# Designing a minibinder for the ATP synthase epsilon chain

The target is the ATP synthase epsilon chain from Actinomycetota.

Target sequence: MAGTLTVEVVTPEVALWRGPATSLKSRTSDGELMVLAQHTPLVGDVVPGVLVVVGPEGTTYIAVDGGYLQVSSDGEGGTRATVLASVAEVAASEEAAREALANLVAGDDTPLD

Starting binder: HSEEEIEEIKEQIERLEGLIEEAKYLYEREIDRFIKRLKKRGGISEKEMKRIEKNMKELKALHERGIKDLENELNAKIKELN

None of these binders has been made or tested, so every structure and outcome is a prediction.

## 1. L62->M and I67->V

On the binder's second helix, L62 rests against target V10 and T82, while I67 grazes target Q70. Is replacing both a predicted upgrade?

No, more of a sidegrade, so the start remains our working design. The flexible methionine keeps target V10 and trades T82 for E8, while valine still grazes Q70.

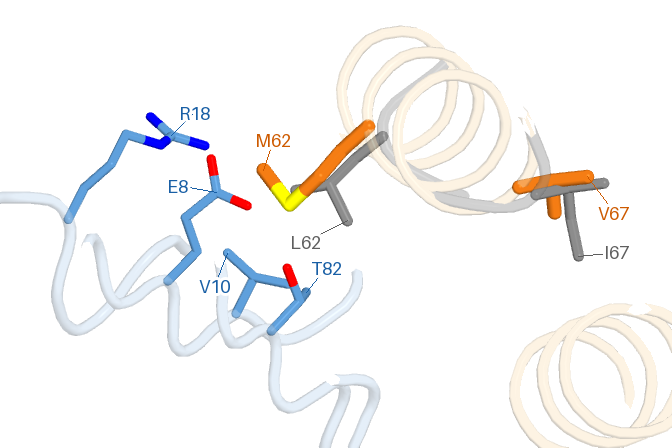
L62->M and I67->V near target E8, V10 and T82, with old side chains gray, new ones orange and target residues blue. Each close-up shows one of several predicted models, with close polar atoms joined by dashes; the text counts only contacts that most of the models share.

## 2. R15->E and L59->A

Binder R15, on the first helix, hydrogen-bonds to the backbone of target P41. Binder L59, on the second, touches target V10, T11, P12 and L84. Is this variant predicted to bind more strongly?

No, it appears comparable and is not kept. Glutamate loses the bond and alanine most of the packing. New hydrogen bonds from binder M56 to target P12 and binder H63 to target Y68 may compensate.

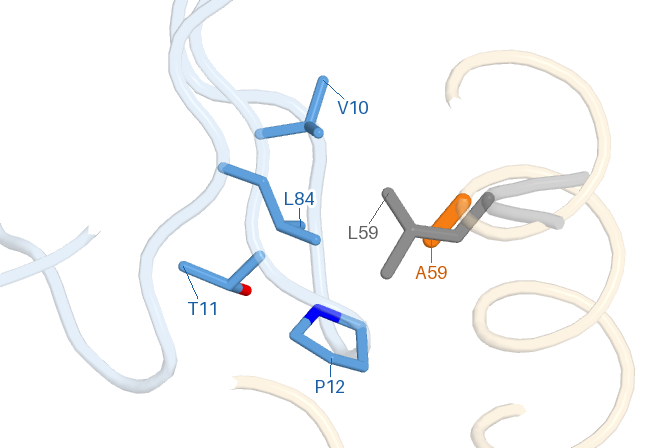
L59->A beside target V10, T11, P12 and L84.

## 3. L26->I and Y27->M

Midway along the first helix, binder L26 and Y27 both meet target Y68, and Y27 also reaches L84. Can these replacements be expected to benefit engagement?

No, they are strongly detrimental, and we drop them. Isoleucine still meets target Y68, but methionine keeps only L84, and binder R29 and E30 lose target G67. The aromatic ring may brace this region, though either replacement could be responsible.

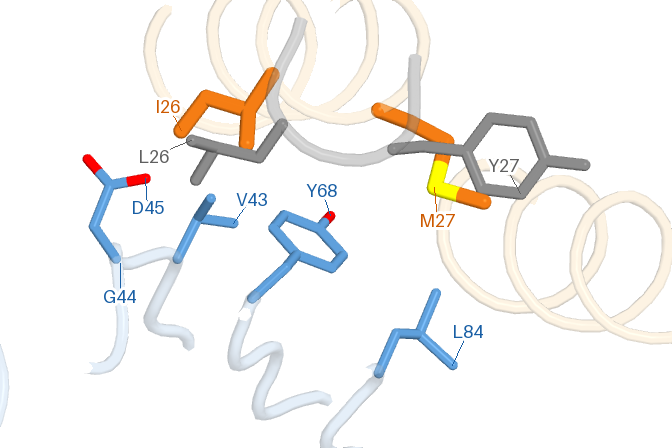
L26->I and Y27->M near target Y68 and L84.

## 4. L26->E and L62->F

Binder L26 leans on target Y68, and binder L62 on target V10 and T82. Is this variant predicted to be the better binder?

No, it is predicted worse and is discarded. Phenylalanine keeps only target V10. Glutamate still touches target Y68 but brings negative charge near D45, so repulsion is a plausible cause.

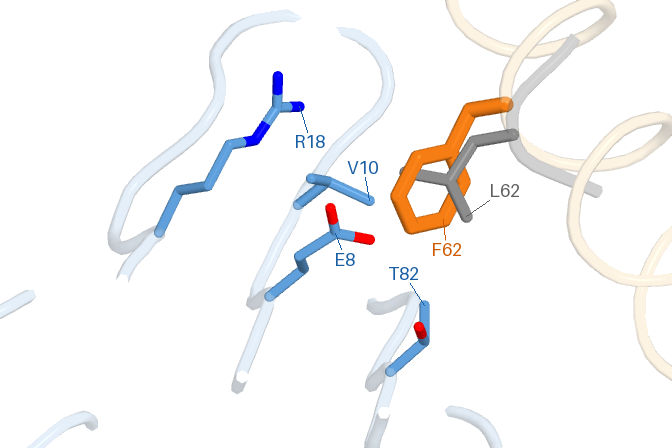
L62->F near target V10 and T82.

## 5. Y27->L and R29->A

Binder Y27 covers target Y68 and L84. Nearby, binder R29 forms a salt bridge with target D45 and a hydrogen bond to the G67 backbone. Is this pair a predicted upgrade?

No, a steep downgrade, so we keep neither. Leucine only brushes target L84, and alanine can make neither of arginine's polar links. Two neighboring anchors probably fail together.

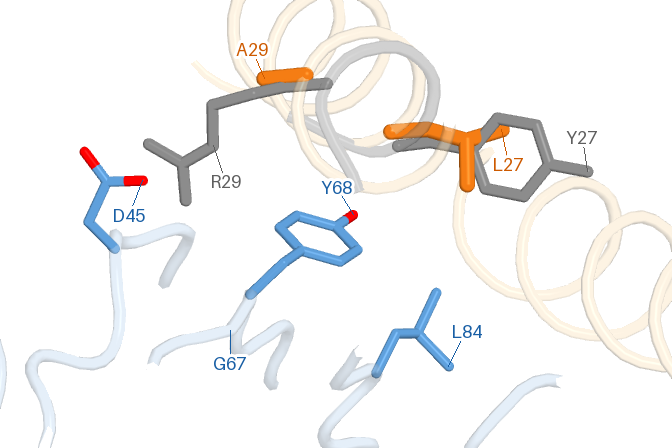
Y27->L and R29->A facing target D45, G67, Y68 and L84.

## 6. L16->K and R41->Q

Binder L16 lies against target P41, while binder R41, in the loop between the helices, pairs with target E13. Should we expect stronger binding?

No, predicted binding is much weaker, and the working design stands. Neither new residue holds the target, the binder shifts, and its L19 loses target P41 and L42. Lysine may be a poor substitute for leucine against a nonpolar proline ring.

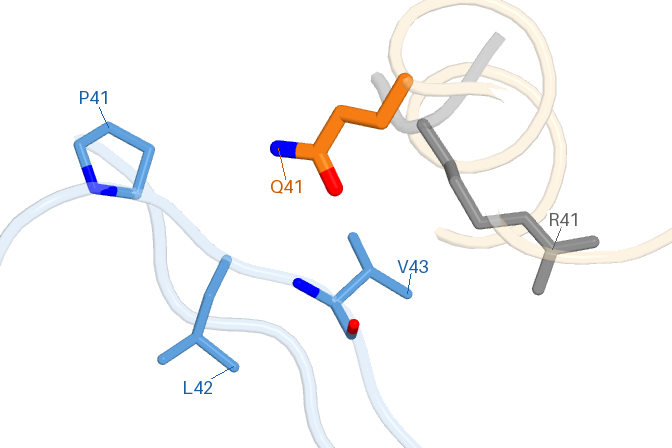
R41->Q, with the old binder laid onto the new pose and target P41, L42 and V43 drawn.

## 7. R37->Y and R41->F

Binder R37, late in the first helix, forms salt bridges with target D65 and D108, hydrogen-bonds to S86 and touches V87. Binder R41 pairs with target E13. Are two aromatics predicted to help?

No, they are inconsequential and are not kept. Tyrosine retains only target V87 and phenylalanine has no steady partner, though binder E30 and F34 gain hydrogen bonds to target S86. Losing R41's bridge seems tolerable, which points toward L16->K in design 6.

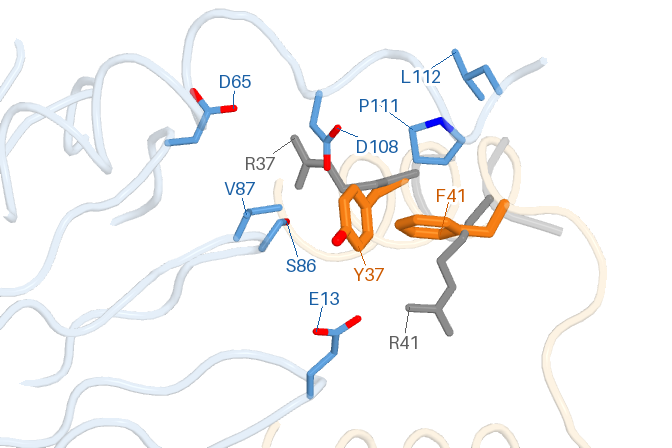
R37->Y and R41->F near target E13, D65, V87 and D108.

## 8. R41->E and L62->G

Here binder R41, partner of target E13, reverses charge, and binder L62, against target V10 and T82, loses its side chain. Is the result predicted to be the better binder?

No, it is predicted comparable, and we leave it. Both positions lose contact, so neither appears essential. That makes L26->E the likelier problem in design 4, although a bulky phenylalanine could still hurt.

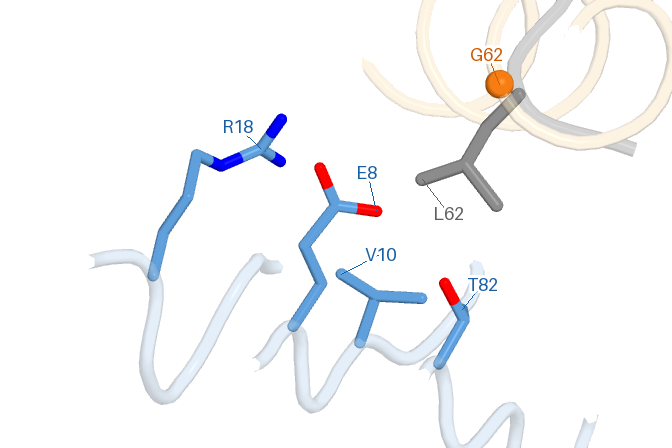
L62->G opposite target V10 and T82.

## 9. L19->M and K40->Y

On the first helix, binder L19 spans target P41, L42 and V43, while binder K40 has no steady partner. Is this a predicted upgrade?

No, another sidegrade that we pass over. Methionine covers the same nonpolar patch, apparently standing in well for leucine. Tyrosine reaches target P111 without evident benefit.

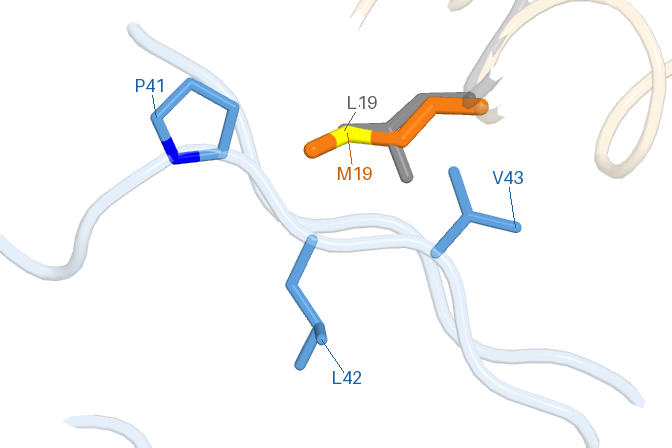
L19->M against target P41, L42 and V43.

## 10. R15->N and A23->S

Binder R15 bonds to the backbone of target P41, and binder A23, two turns along, touches target V43. Is this variant predicted to bind more strongly?

Yes, it appears to, and it becomes the working design. Asparagine makes no steady contact. Serine is small enough to stay against target V43, and its hydroxyl adds a hydrogen bond to Q70. That bond is an appealing explanation, but the two replacements are never separated.

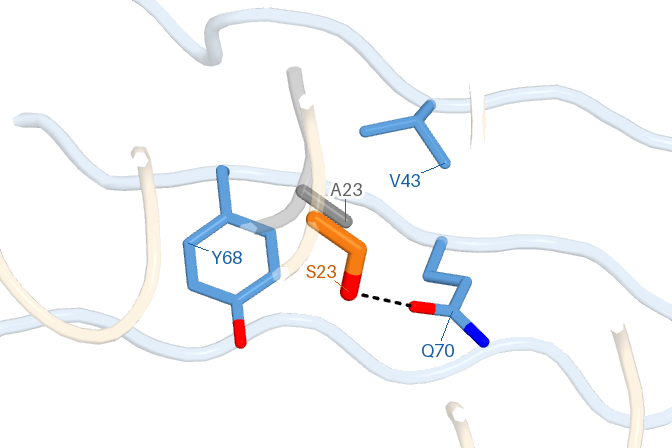
A23->S near target V43, Y68 and Q70.

## 11. L19->M and R37->N

Binder L19 spans target P41, L42 and V43. Binder R37 engages target D65, S86, V87, D108 and now T110. Can we expect this pair to benefit engagement?

No, it is inconsequential and is set aside. Methionine again preserves the patch, while asparagine gives up the salt bridges for hydrogen bonds to target D108 and T110. Position 37 seems not to need its charge.

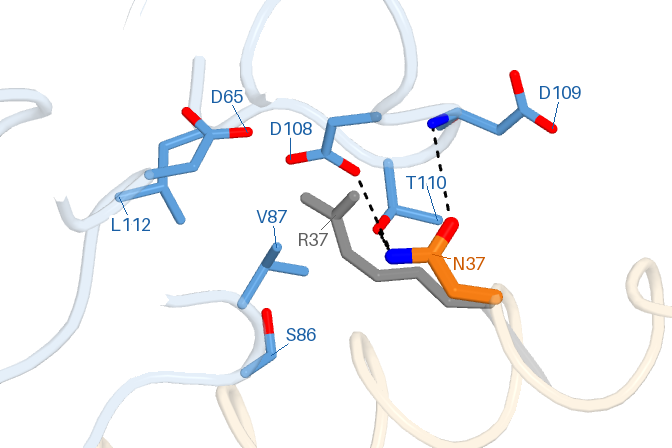
R37->N near target D65, D108 and T110.

## 12. R41->G and L62->M

Binder R41 still pairs with target E13, and binder L62 still meets target V10 and T82. Is this variant predicted to be better?

No, it is predicted comparable, so the working design stays. Glycine drops the bridge, and methionine adds target E8 to leucine's contacts. Both positions again look permissive.

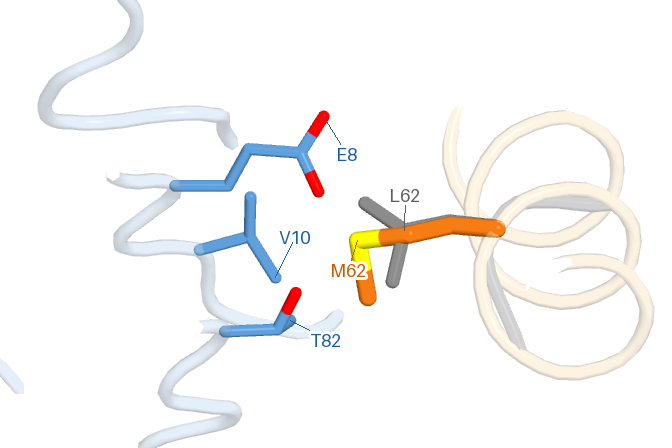
L62->M beside target E8, V10 and T82.

## 13. L19->V and I31->H

Binder L19 covers target P41, L42 and V43, whereas binder I31, further along the helix, just brushes target P12. Is this a predicted upgrade?

No, a downgrade, and we discard it. Valine loses target P41, histidine has no steady contact, and binder E30 loses target Y68 and L84. Position 19 may need the reach of leucine or methionine, though histidine could share the blame.

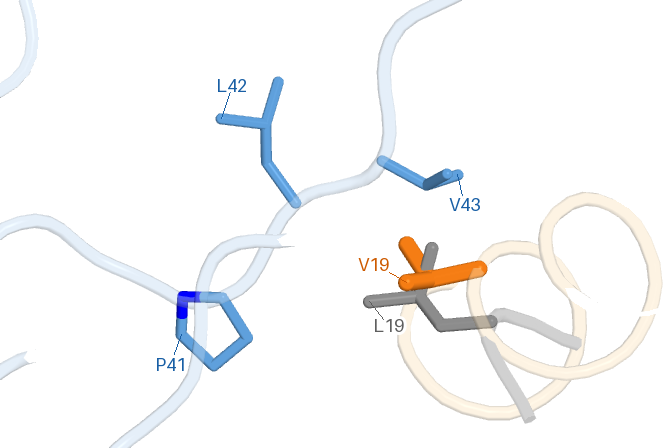
L19->V facing target P41, L42 and V43.

## 14. E30->R and R65->K

Binder E30 lies against target G67, Y68 and L84. On the second helix, binder R65 bridges to target E8 and touches R80. Is binding predicted to strengthen?

No, it appears weaker, so neither replacement stays. The new arginine pairs with target D45, but binder R29 loses its bond to target G67, perhaps through competition. Lysine loses the bridge to target E8 while remaining near positive R80. Either could hurt.

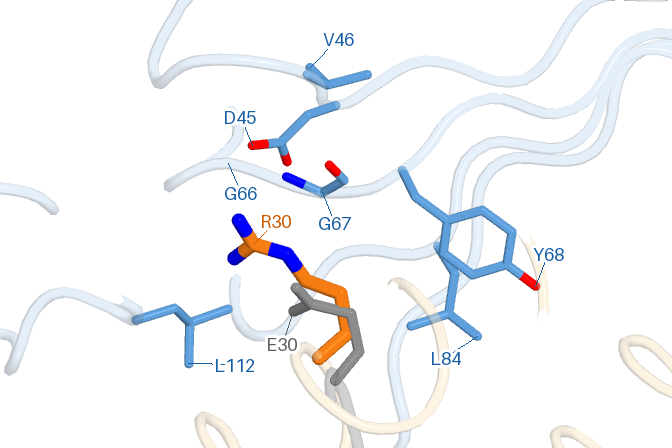
E30->R near target D45, G67, Y68 and L84.

## 15. R29->P and R41->K

Binder R29 holds target D45 and the G67 backbone, and binder R41 pairs with target E13. Are these replacements expected to be beneficial?

No, they are strongly detrimental and are dropped. Lysine preserves the bridge to target E13, so suspicion falls on proline. It loses both of R29's links and, lacking a backbone amide hydrogen, may disrupt the helix.

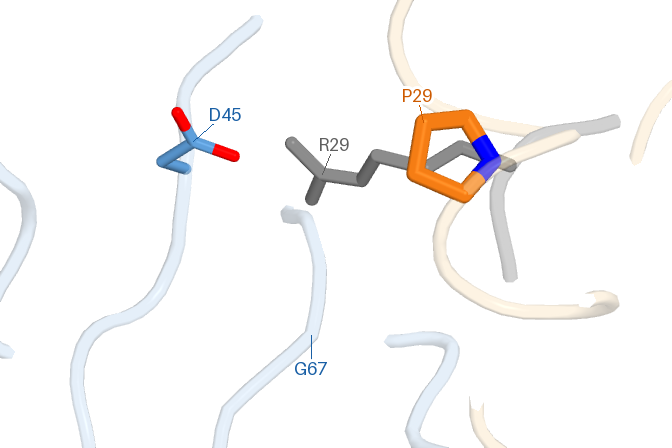
R29->P opposite target D45 and G67.

## 16. E22->W and Y27->M

Binder E22 touches target V43 and sits near the similarly charged D45. Binder Y27 meets target Y68 and L84. Is this variant predicted to be the better binder?

No, it is predicted worse and is not kept. Tryptophan keeps target V43 and removes the like charge, but methionine loses L84, and binder E30 loses target Y68 and L84. Every design lacking Y27 has suffered, suggesting that its ring matters, although it is never replaced alone.

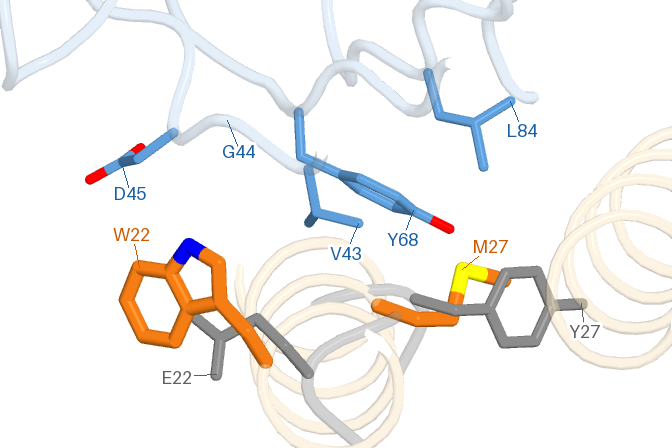
E22->W and Y27->M near target V43, D45, Y68 and L84.

## 17. G42->K and D69->E

Binder G42, in the loop, has no steady target contact. Binder D69, on the second helix, forms a salt bridge with target R80. Is this a predicted upgrade?

Yes, an upgrade, and it becomes the working design. Glutamate, one carbon longer, keeps the bridge, lies against target R80 and hydrogen-bonds to S72. The extra reach probably helps, though lysine could contribute without touching the target.

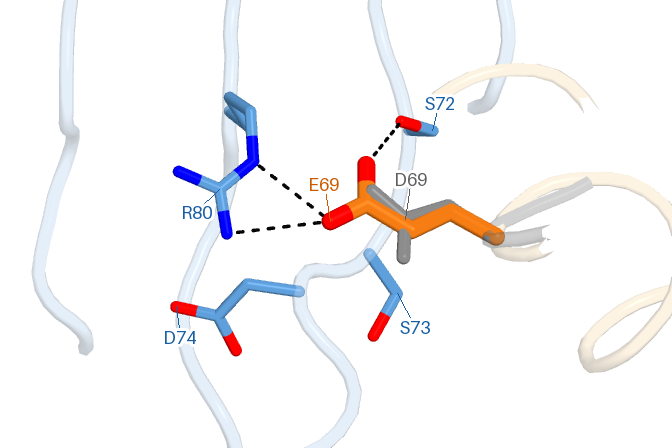
D69->E beside target S72 and R80.

## 18. R29->I and E30->N

Binder R29 grips target D45 and G67, while binder E30 touches target Y68 and L84 and hydrogen-bonds to S86. Is this variant predicted to bind more strongly?

No, it appears to bind more weakly, and we discard it. Isoleucine holds nothing steadily, and the shorter asparagine touches only target G67. The loss fits the other replacements of R29, though asparagine may add to it.

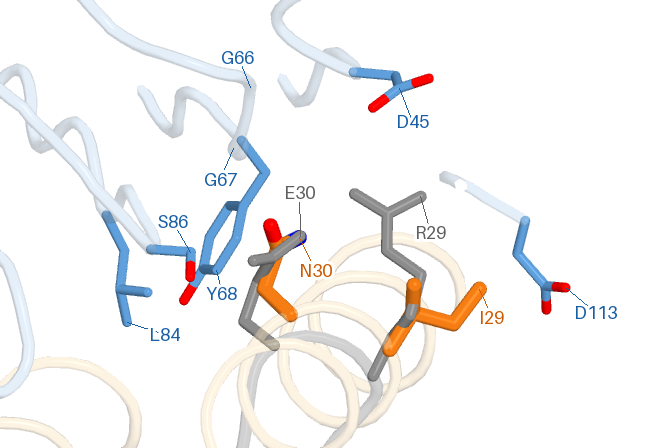
R29->I and E30->N near target D45, G67, Y68, L84 and S86.

## What does this target want?

The best design overall is design 17, which carries R15->N, A23->S, G42->K and D69->E and is predicted to bind better than the start.

Final binder: HSEEEIEEIKEQIENLEGLIEESKYLYEREIDRFIKRLKKRKGISEKEMKRIEKNMKELKALHERGIKELENELNAKIKELN

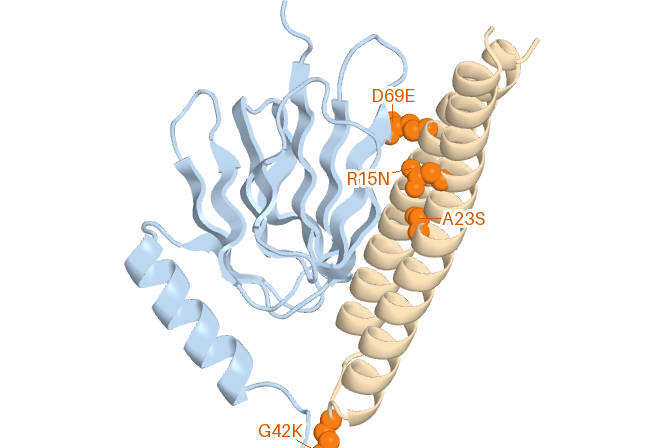
The final complex, with the target pale blue, the binder pale orange and side chains that differ from the start as orange spheres.

Since replacements came in pairs, each preference is an inference. Along the binder's first helix, the predictions favor leucine at 16 and leucine or methionine at 19, covering target P41 to V43. They favor a small hydroxyl at 23 for target Q70, and leucine at 26 and tyrosine at 27 against target Y68. Arginine at 29 suits target D45 and G67, and glutamate at 30 suits Y68, L84 and S86.

On the second helix, they favor arginine at 65 for target E8 and glutamate at 69 for target R80 and S72. Binder positions 15, 37, 41, 59 and 62 tolerate losing contacts.

Above all, the predictions argue against removing binder Y27 or R29. They also disfavor lysine at 16, a shorter side chain at 19, and negative charge at 26, beside target D45.